# Fitting a nanobody to a helix and its neighboring loops on an M67 family metallopeptidase

An exposed helix poses a mixed chemical problem. Its charged side chains are well solvated and need polar partners if they are to be covered, while its small and nonpolar residues call for a close match in shape. The site considered here, on a bacterial M67 family metallopeptidase, combines both kinds of surface with a nearby aromatic loop.

Target sequence: MLRMPQTIYCDMVDHSREGFPLEVCGILGGKDSTISAIYRMTNADASDKHFKMNPREHGDVMADLWRRGLEMVAFYHSHPAGPPYPSTEDIRLAFYPDVITVIVSLHEPDRPLAQAFFIRGGLVEEVEIQLLRD

Starting nanobody sequence: EVQLQASGGGLVQAGGSLRLSCAASRSVSSFEYSGWYRQAPGKQRELVASIDDDDDTDYPDSVKGRFAISRDNAENTVYLQMNSLKPEDTAVYYCNTLTDNFRFFWGQGTQVTVSS

Co-folded model of the target and the binder:
Amino acid sequence: MLRMPQTIYCDMVDHSREGFPLEVCGILGGKDSTISAIYRMTNADASDKHFKMNPREHGDVMADLWRRGLEMVAFYHSHPAGPPYPSTEDIRLAFYPDVITVIVSLHEPDRPLAQAFFIRGGLVEEVEIQLLRD
Amino acid sequence: EVQLQASGGGLVQAGGSLRLSCAASRSVSSFEYSGWYRQAPGKQRELVASIDDDDDTDYPDSVKGRFAISRDNAENTVYLQMNSLKPEDTAVYYCNTLTDNFRFFWGQGTQVTVSS
Repeated sequence: MLRMPQTIYCDMVDHSREGFPLEVCGILGGKDSTISAIYRMTNADASDKHFKMNPREHGDVMADLWRRGLEMVAFYHSHPAGPPYPSTEDIRLAFYPDVITVIVSLHEPDRPLAQAFFIRGGLVEEVEIQLLRD
Repeated sequence: EVQLQASGGGLVQAGGSLRLSCAASRSVSSFEYSGWYRQAPGKQRELVASIDDDDDTDYPDSVKGRFAISRDNAENTVYLQMNSLKPEDTAVYYCNTLTDNFRFFWGQGTQVTVSS
């Protein structure tokens, strides 16, 4: 289960909408699968079909998480035209079995939908997103 | 899976030097980013050096001009040269690195103690 404050969920969706039609990406930080931080990242690929985090930005986020006593709980990225499910490329490039992948689909831009997954050894396991009132 | 071994800590007198090493357990195609961090008792955790894939480095003012990060891809190792050490540099030092599959790996801490 991934516990996410409603304000962070909205920030993630807003980021995804602002980047349309390009994929955006980011990091969700927290503890014990409870999210308390969001970091909007630059998609180094500038693409509507894939993403790569800028290494300097990624390192700076890791330093901030470490300073705050938080961990990287999840990556997120958007699918501007695809479903909220990992693509074949997402599965092939999932090198973090213990980090959650959150995908925000804008296939219907007026109805964004986010889903979360563990991706381990080519296998996709759904993770429930629980929104927290704040 | 890449593992990082941090070493080179110890006791040194003020004004002295130490070189920390952070060695990867296997060859990687690139170190996209590496960082050295420290935490002293009662103080906040802080980044003390970083190097990216363009060899751009960054340092906070507290160590700038005294600390230098470098890497040796042939040895799969990142170094932190610490010169003109002060007692306030006493801390546990940690390294991390980002590989070309965008995963960070952390080394265990190594203690640096600077006596006055």

Every effect reported here rests on a computed assessment of a predicted interface, so neither structures nor outcomes are measurements. Residues are numbered sequentially along each chain, without an antibody numbering scheme.

In the starting model, the binder's CDR1 and CDR2 loops gather around target Pro55 and Arg56. Its CDR3 lies against target Pro55, His58, Gly59 and Met62 and reaches the loop bearing Phe95 and Tyr96. Framework residues cover target Ala63, Trp66 and Arg67, farther along the helix. Each mutant is made from, and compared with, the current lead, meaning the best design so far.

## CDR3 and the target's aromatic loop

The CDR3 mutant R103A scores above the starting design and becomes the current lead. Binder Arg103 rests against target Tyr96 and forms a backbone hydrogen bond with it, and alanine preserves both interactions. The long, charged side chain therefore seems dispensable, although the unchanged contacts do not explain the gain.

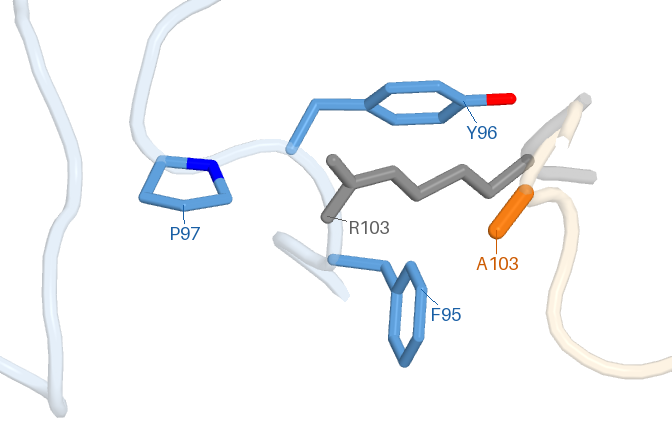
The R103A change is shown near target Phe95, Tyr96 and Pro97, with the old side chain in gray, the new one in orange and target residues in blue. Here and below, any dashes link polar atoms that lie close in one sampled model; the text follows the consensus of the predictions, so the two can differ.

E32D+F102I, which alters CDR1 and CDR3, is expected to be a much stronger binder, and both changes are carried forward. The shorter binder Asp32 touches target Pro55 as glutamate does. At binder position 102, a backbone hydrogen bond to target Tyr96 gives way to packing between isoleucine and target Phe95. A branched hydrocarbon is a plausible partner for that ring, but neither change is tested alone, so the credit belongs to the pair.

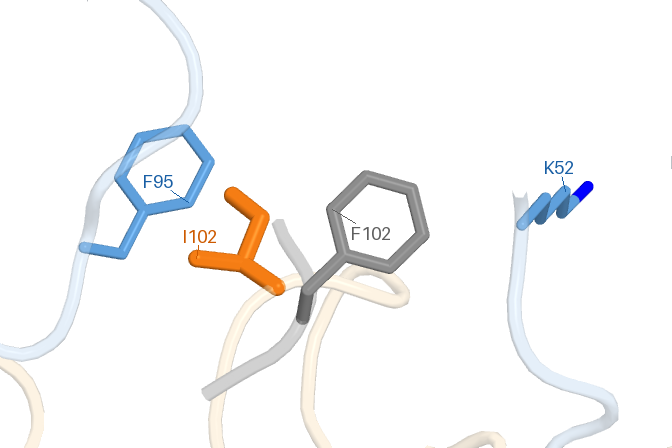
The F102I change is shown with target Lys52 and Phe95.

F104Y, in CDR3, scores far below the current lead and is dropped. Binder Phe104 lies across target His58, Gly59 and Met62 and makes a backbone hydrogen bond to target Tyr96. With tyrosine, the calculation finds no reliable binding arrangement. Glycine leaves a shallow hollow on a helix that a ring can cover, and the added hydroxyl may lack either room or a hydrogen-bonding partner there.

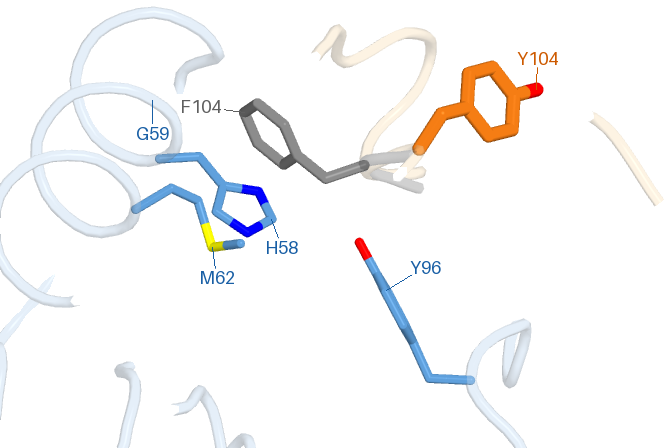
F104Y is laid onto the earlier design's pose beside target His58, Gly59, Met62 and Tyr96.

I51E+A103L, spanning CDR2 and CDR3, is strongly disfavored by the calculation. In the current lead, binder Ile51 only grazes target Arg56, and binder Ala103 sits against target Tyr96. The mutant cannot be placed with confidence. Isoleucine at this point in a nanobody usually faces into the domain, so a charge could unsettle CDR2, although the bulkier Leu103 may also contribute.

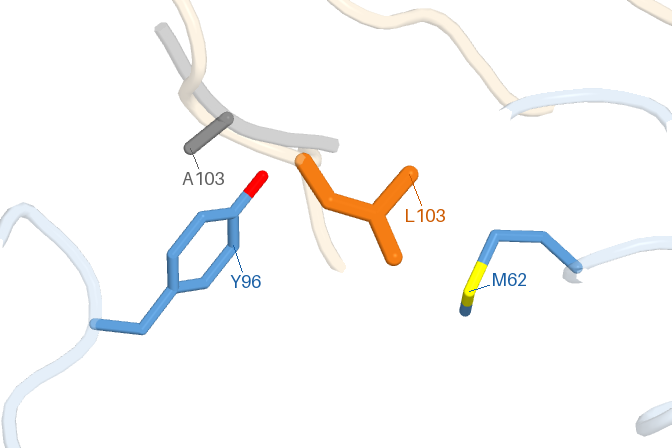
The A103L change is shown with target Met62 and Tyr96.

## The helix face and its edges

Y33W+F104Q, in CDR1 and CDR3, is expected to be a far weaker binder. In the current lead, binder Tyr33 covers target Arg56 and Gly59, so it and binder Phe104 meet the helix at the same glycine. Enlarging one ring and replacing the other with a polar amide leaves no dependable model of the complex. Either change could be responsible.

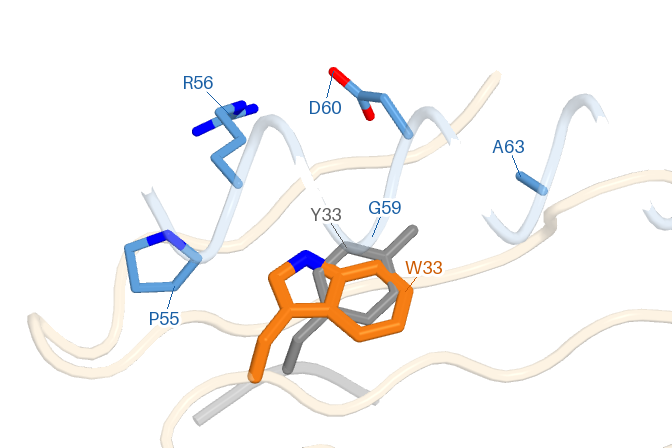
The Y33W change is shown among target Pro55, Arg56, Gly59, Asp60 and Ala63.

The mutant Y33Q+D58T scores far below the current lead. Binder Asp58, in CDR2, makes only glancing contact with target Arg56, whereas binder Tyr33 packs directly against the helix. Glutamine can form hydrogen bonds but lacks a broad ring, which makes it the likelier cause. That remains an inference, since the changes come together and the mutant has no trustworthy pose to inspect.

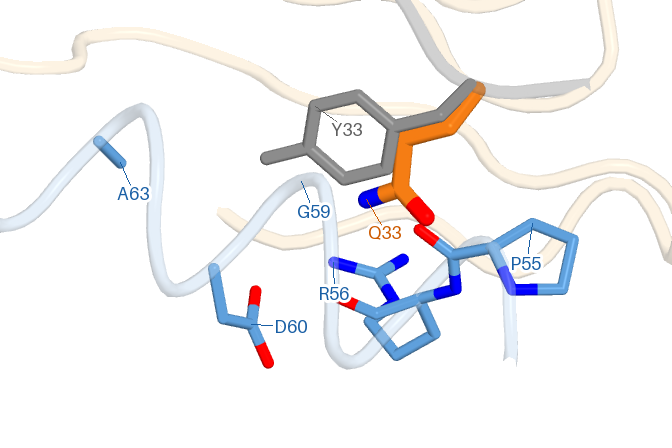
Y33Q is laid onto the earlier design's pose near target Pro55, Arg56, Gly59, Asp60 and Ala63.

D52T+F104L is heavily disfavored by the calculation. Binder Asp52, in CDR2, forms a salt bridge with target Arg56; threonine still touches the arginine but cannot pair with its charge. Binder Leu104 keeps none of phenylalanine's contacts steadily. Elsewhere, binder Asp56 takes up a salt bridge with target Arg56, binder Leu98 meets target His58, and binder Ala103 gains a backbone hydrogen bond to target Tyr96. These additions apparently fail to repay the losses, so new contacts alone are a poor guide to improvement.

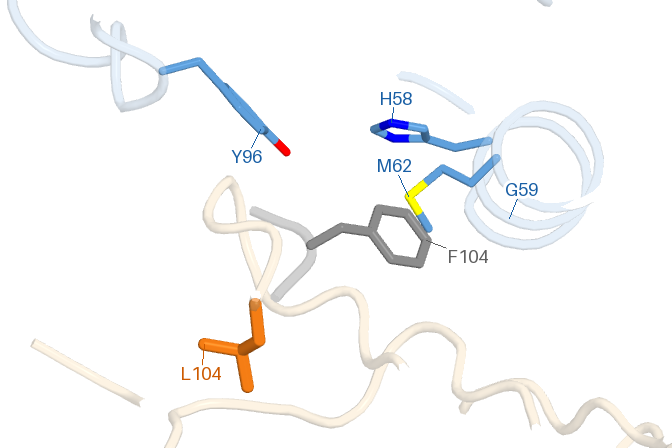
The F104L change is shown with target His58, Gly59, Met62 and Tyr96.

T99V+A103Q, both in CDR3, is favored by the calculation and becomes the current lead. Neither threonine nor valine at binder position 99 has a lasting contact with the target, and binder Gln103 lies against target Tyr96 as alanine does. The new contact appears in CDR2, where binder Asp53 now meets target Pro55. A subtle adjustment in how the loops sit is possible, but the contacts do not reveal which change matters.

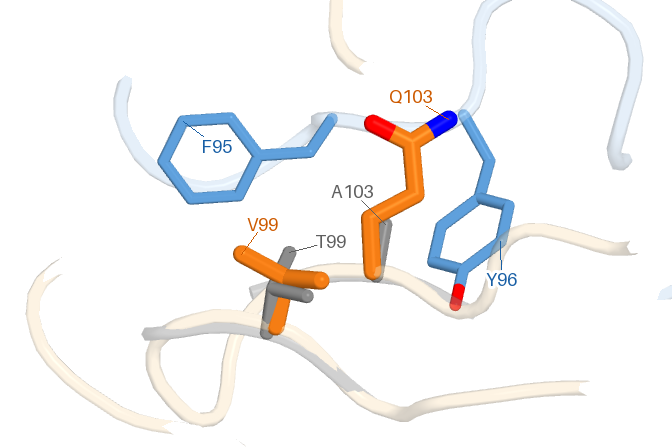
The A103Q and T99V changes are shown with target Phe95 and Tyr96.

## The surroundings of target Arg56

With Y33K in CDR1, the nanobody is expected to be a much weaker binder. The packing of binder Tyr33 on target Arg56 and Gly59 is replaced by no confidently predicted interface. Because this change stands alone, it shows that position 33 matters in its own right. Lysine brings positive charge near the arginine, but losing tyrosine's shape is an explanation that also fits the tryptophan and glutamine mutants.

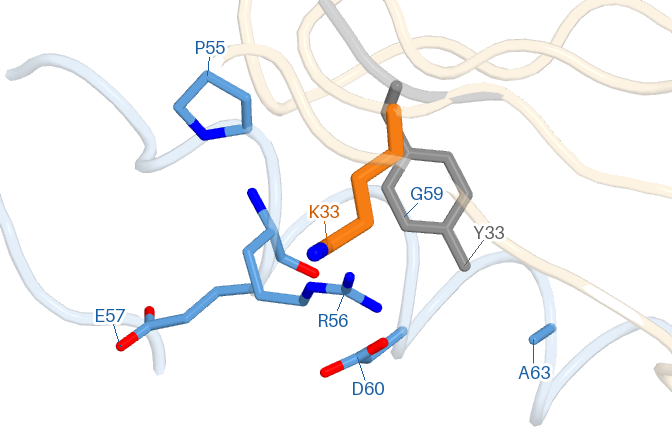
Y33K is laid onto the earlier design's pose beside target residues including Arg56, Glu57, Gly59 and Asp60.

D56L+F104L, in CDR2 and CDR3, scores below the current lead. Binder position 56 retains its backbone hydrogen bond to target Arg56. Binder Leu104 here keeps target Met62 and the backbone bond to target Tyr96, but loses target His58 and Gly59, while binder Leu98 picks up the histidine. Leucine seems to cover less of the helix than phenylalanine. The setback is milder than with D52T+F104L, which is consistent with a valuable salt bridge at binder Asp52, although the two mutants come from different leads.

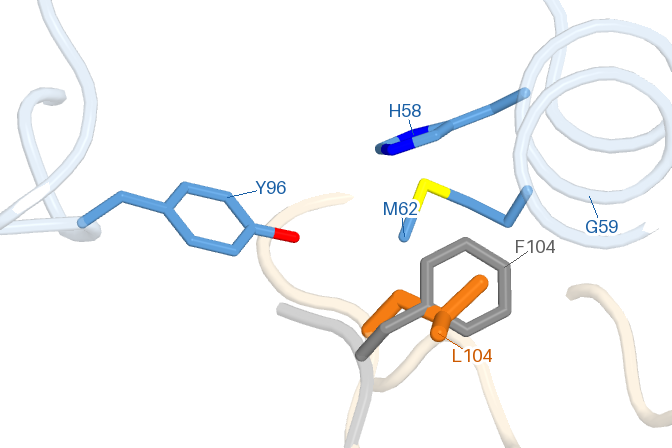
The F104L change is shown against target His58, Gly59, Met62 and Tyr96.

The CDR2 mutant D52W is strongly disfavored by the calculation. Binder Asp52 both touches target Arg56 and balances its charge, and with tryptophan no convincing complex emerges. An indole can stack on arginine in principle, but this position appears to suit a small acid, as the threonine mutant also suggests.

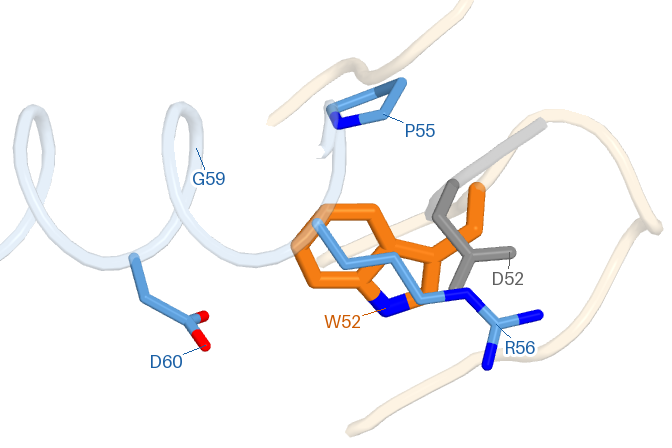
The D52W change is shown with target Pro55, Arg56, Gly59 and Asp60.

Y33R, in CDR1, scores far below the current lead. It removes the binder ring that covers target Arg56 and Gly59, and the placement of the nanobody becomes uncertain. Arginine has a flat end group, but carries it on a flexible chain and with a positive charge, which probably makes it a poor substitute for tyrosine.

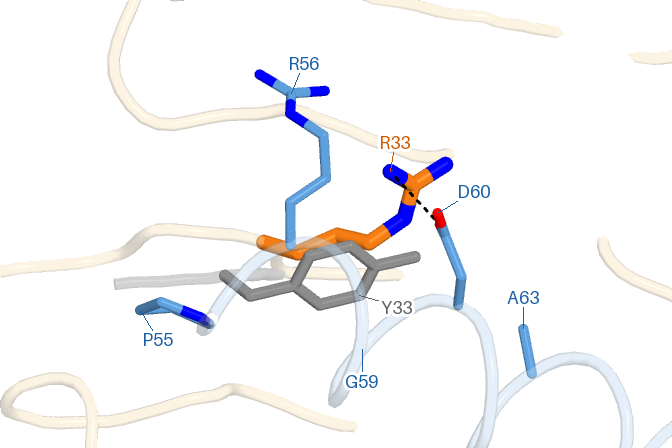
The Y33R change is shown near target Pro55, Arg56, Gly59, Asp60 and Ala63.

D53N+D56E, both in CDR2, scores about level with the current lead and is not adopted. Binder Asn53 still rests on target Pro55, and binder Glu56 keeps the backbone hydrogen bond to target Arg56. The binder's framework Trp106 also gains contact with target Met62, without evident benefit. Neither replaced aspartate forms a salt bridge in the current lead, which may explain why these conservative changes are tolerated.

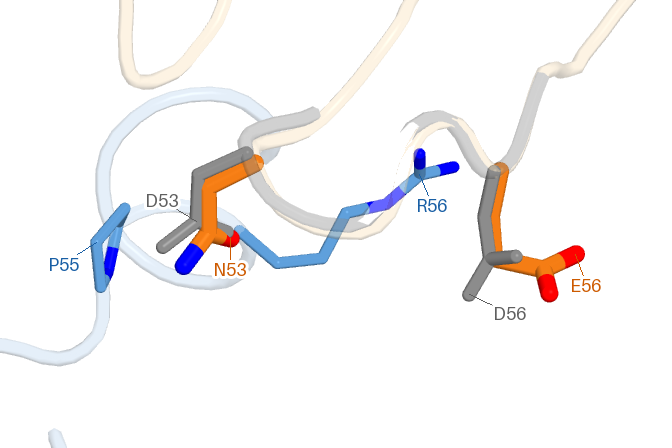
The D53N and D56E changes are shown with target Pro55 and Arg56.

## CDR3 between the helix and the loops

N101H+Q103S, within CDR3, is expected to be a weaker binder. Binder Asn101 brushes target Lys52, Met53 and Pro55, and histidine keeps only the light contacts with Lys52 and Pro55. Binder Ser103 still meets target Tyr96. The clearer losses are remote: binder Arg45 gives up its hydrogen bond to the backbone of target Trp66, and binder Asp53 leaves target Pro55. This suggests a small shift in the seating of the whole nanobody.

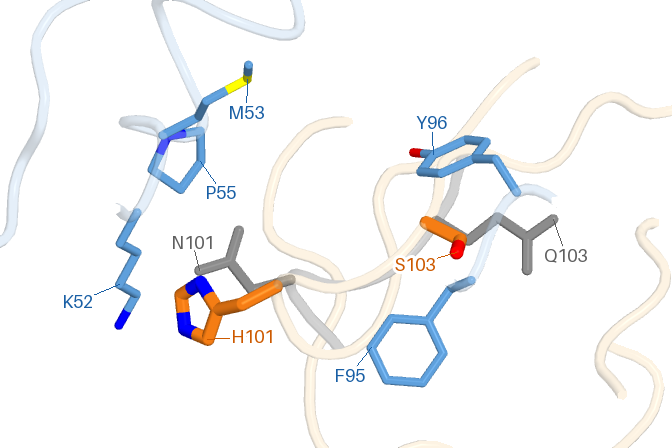
The Q103S and N101H changes are shown with target Lys52, Met53, Pro55, Phe95 and Tyr96.

The CDR3 mutant L98Y+N101I scores far below the current lead. Binder Leu98 sits against target Pro55, which binder Asn101 also skims, and the mutant yields no credible pose. Tyrosine may crowd the proline, or isoleucine may resist a loop shape that asparagine adopts easily. The pair cannot distinguish these explanations.

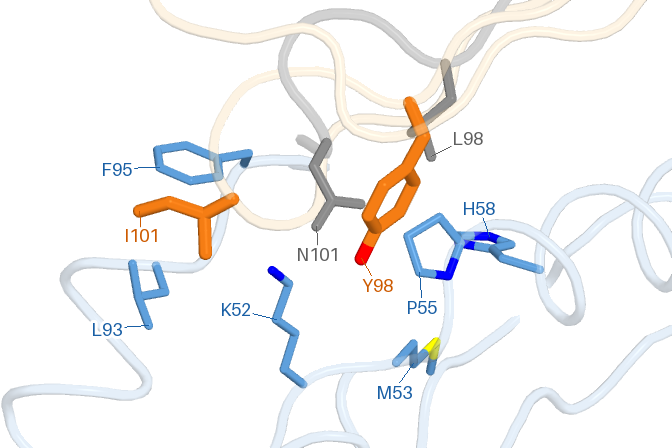
The L98Y and N101I changes are shown among target Lys52, Met53, Pro55, His58, Leu93 and Phe95.

I102Y+Q103P, also in CDR3, is sharply disfavored by the calculation. Binder Ile102 and Gln103 lie against target Phe95 and Tyr96 respectively, and replacing them leaves the binding mode unresolved. Tyrosine returns a large ring to position 102, while proline restricts the backbone and removes an amide hydrogen next to binder Phe104. Either could spoil the fit to the target loop.

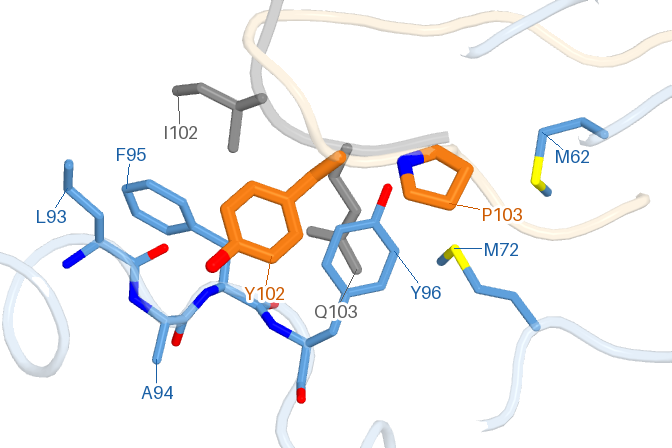
I102Y+Q103P is laid onto the earlier design's pose near target residues including Met62, Phe95 and Tyr96.

For Y33E+F104S, in CDR1 and CDR3, the expectation is a far weaker binder. The binder loses both rings that together cover target Arg56, His58, Gly59 and Met62, and no reliable complex is predicted. Glutamate might seem a good partner for the target arginine, but any such attraction appears insufficient when so much packing surface is removed.

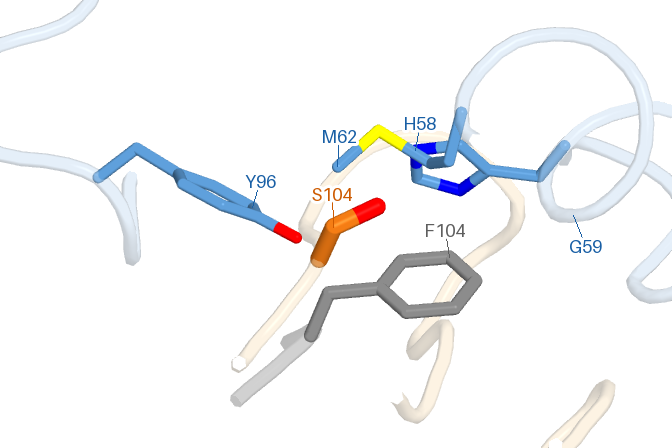
F104S is laid onto the earlier design's pose beside target His58, Gly59, Met62 and Tyr96.

## The interface as a whole

The best design overall is E32D+T99V+F102I+R103Q, with position 103 reaching glutamine by way of alanine. It scores far above the starting nanobody, and its interface is predicted with confidence.

Final nanobody sequence: EVQLQASGGGLVQAGGSLRLSCAASRSVSSFDYSGWYRQAPGKQRELVASIDDDDDTDYPDSVKGRFAISRDNAENTVYLQMNSLKPEDTAVYYCNTLVDNIQFFWGQGTQVTVSS

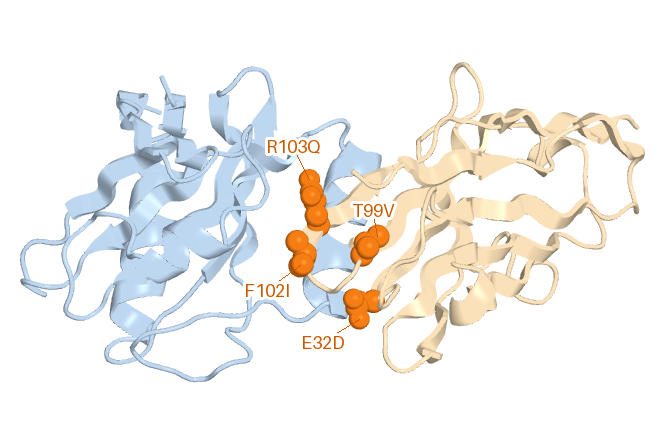
The final complex is shown with the target in pale blue, the binder in pale orange and the side chains that differ from the start as orange spheres.

The predictions favor a binder that covers the helix around target Gly59 with tyrosine at position 33 and phenylalanine at position 104. They also favor a small acid, binder Asp52, paired with target Arg56, which receives further hydrogen bonds from binder Ser50 and through the backbone at binder position 56. The binder's framework Tyr37, Arg45, Tyr94 and Trp106 surround target Trp66, although no mutant tests their importance.

The predicted gains come from the borders of this core. The favored combination has binder Ile102 against target Phe95 and binder Gln103 against target Tyr96, accompanied by binder Asp32 and Val99. Only the replacement of Arg103 by alanine is shown to help by itself.

The calculations argue against a positive charge at binder position 33, a bulky neutral residue at 52, and even an added hydroxyl at 104. With less certainty, because the changes come in pairs, they also discourage other replacements of those two rings, a charge at 51, large aromatics at 98 or 102, and proline at 103.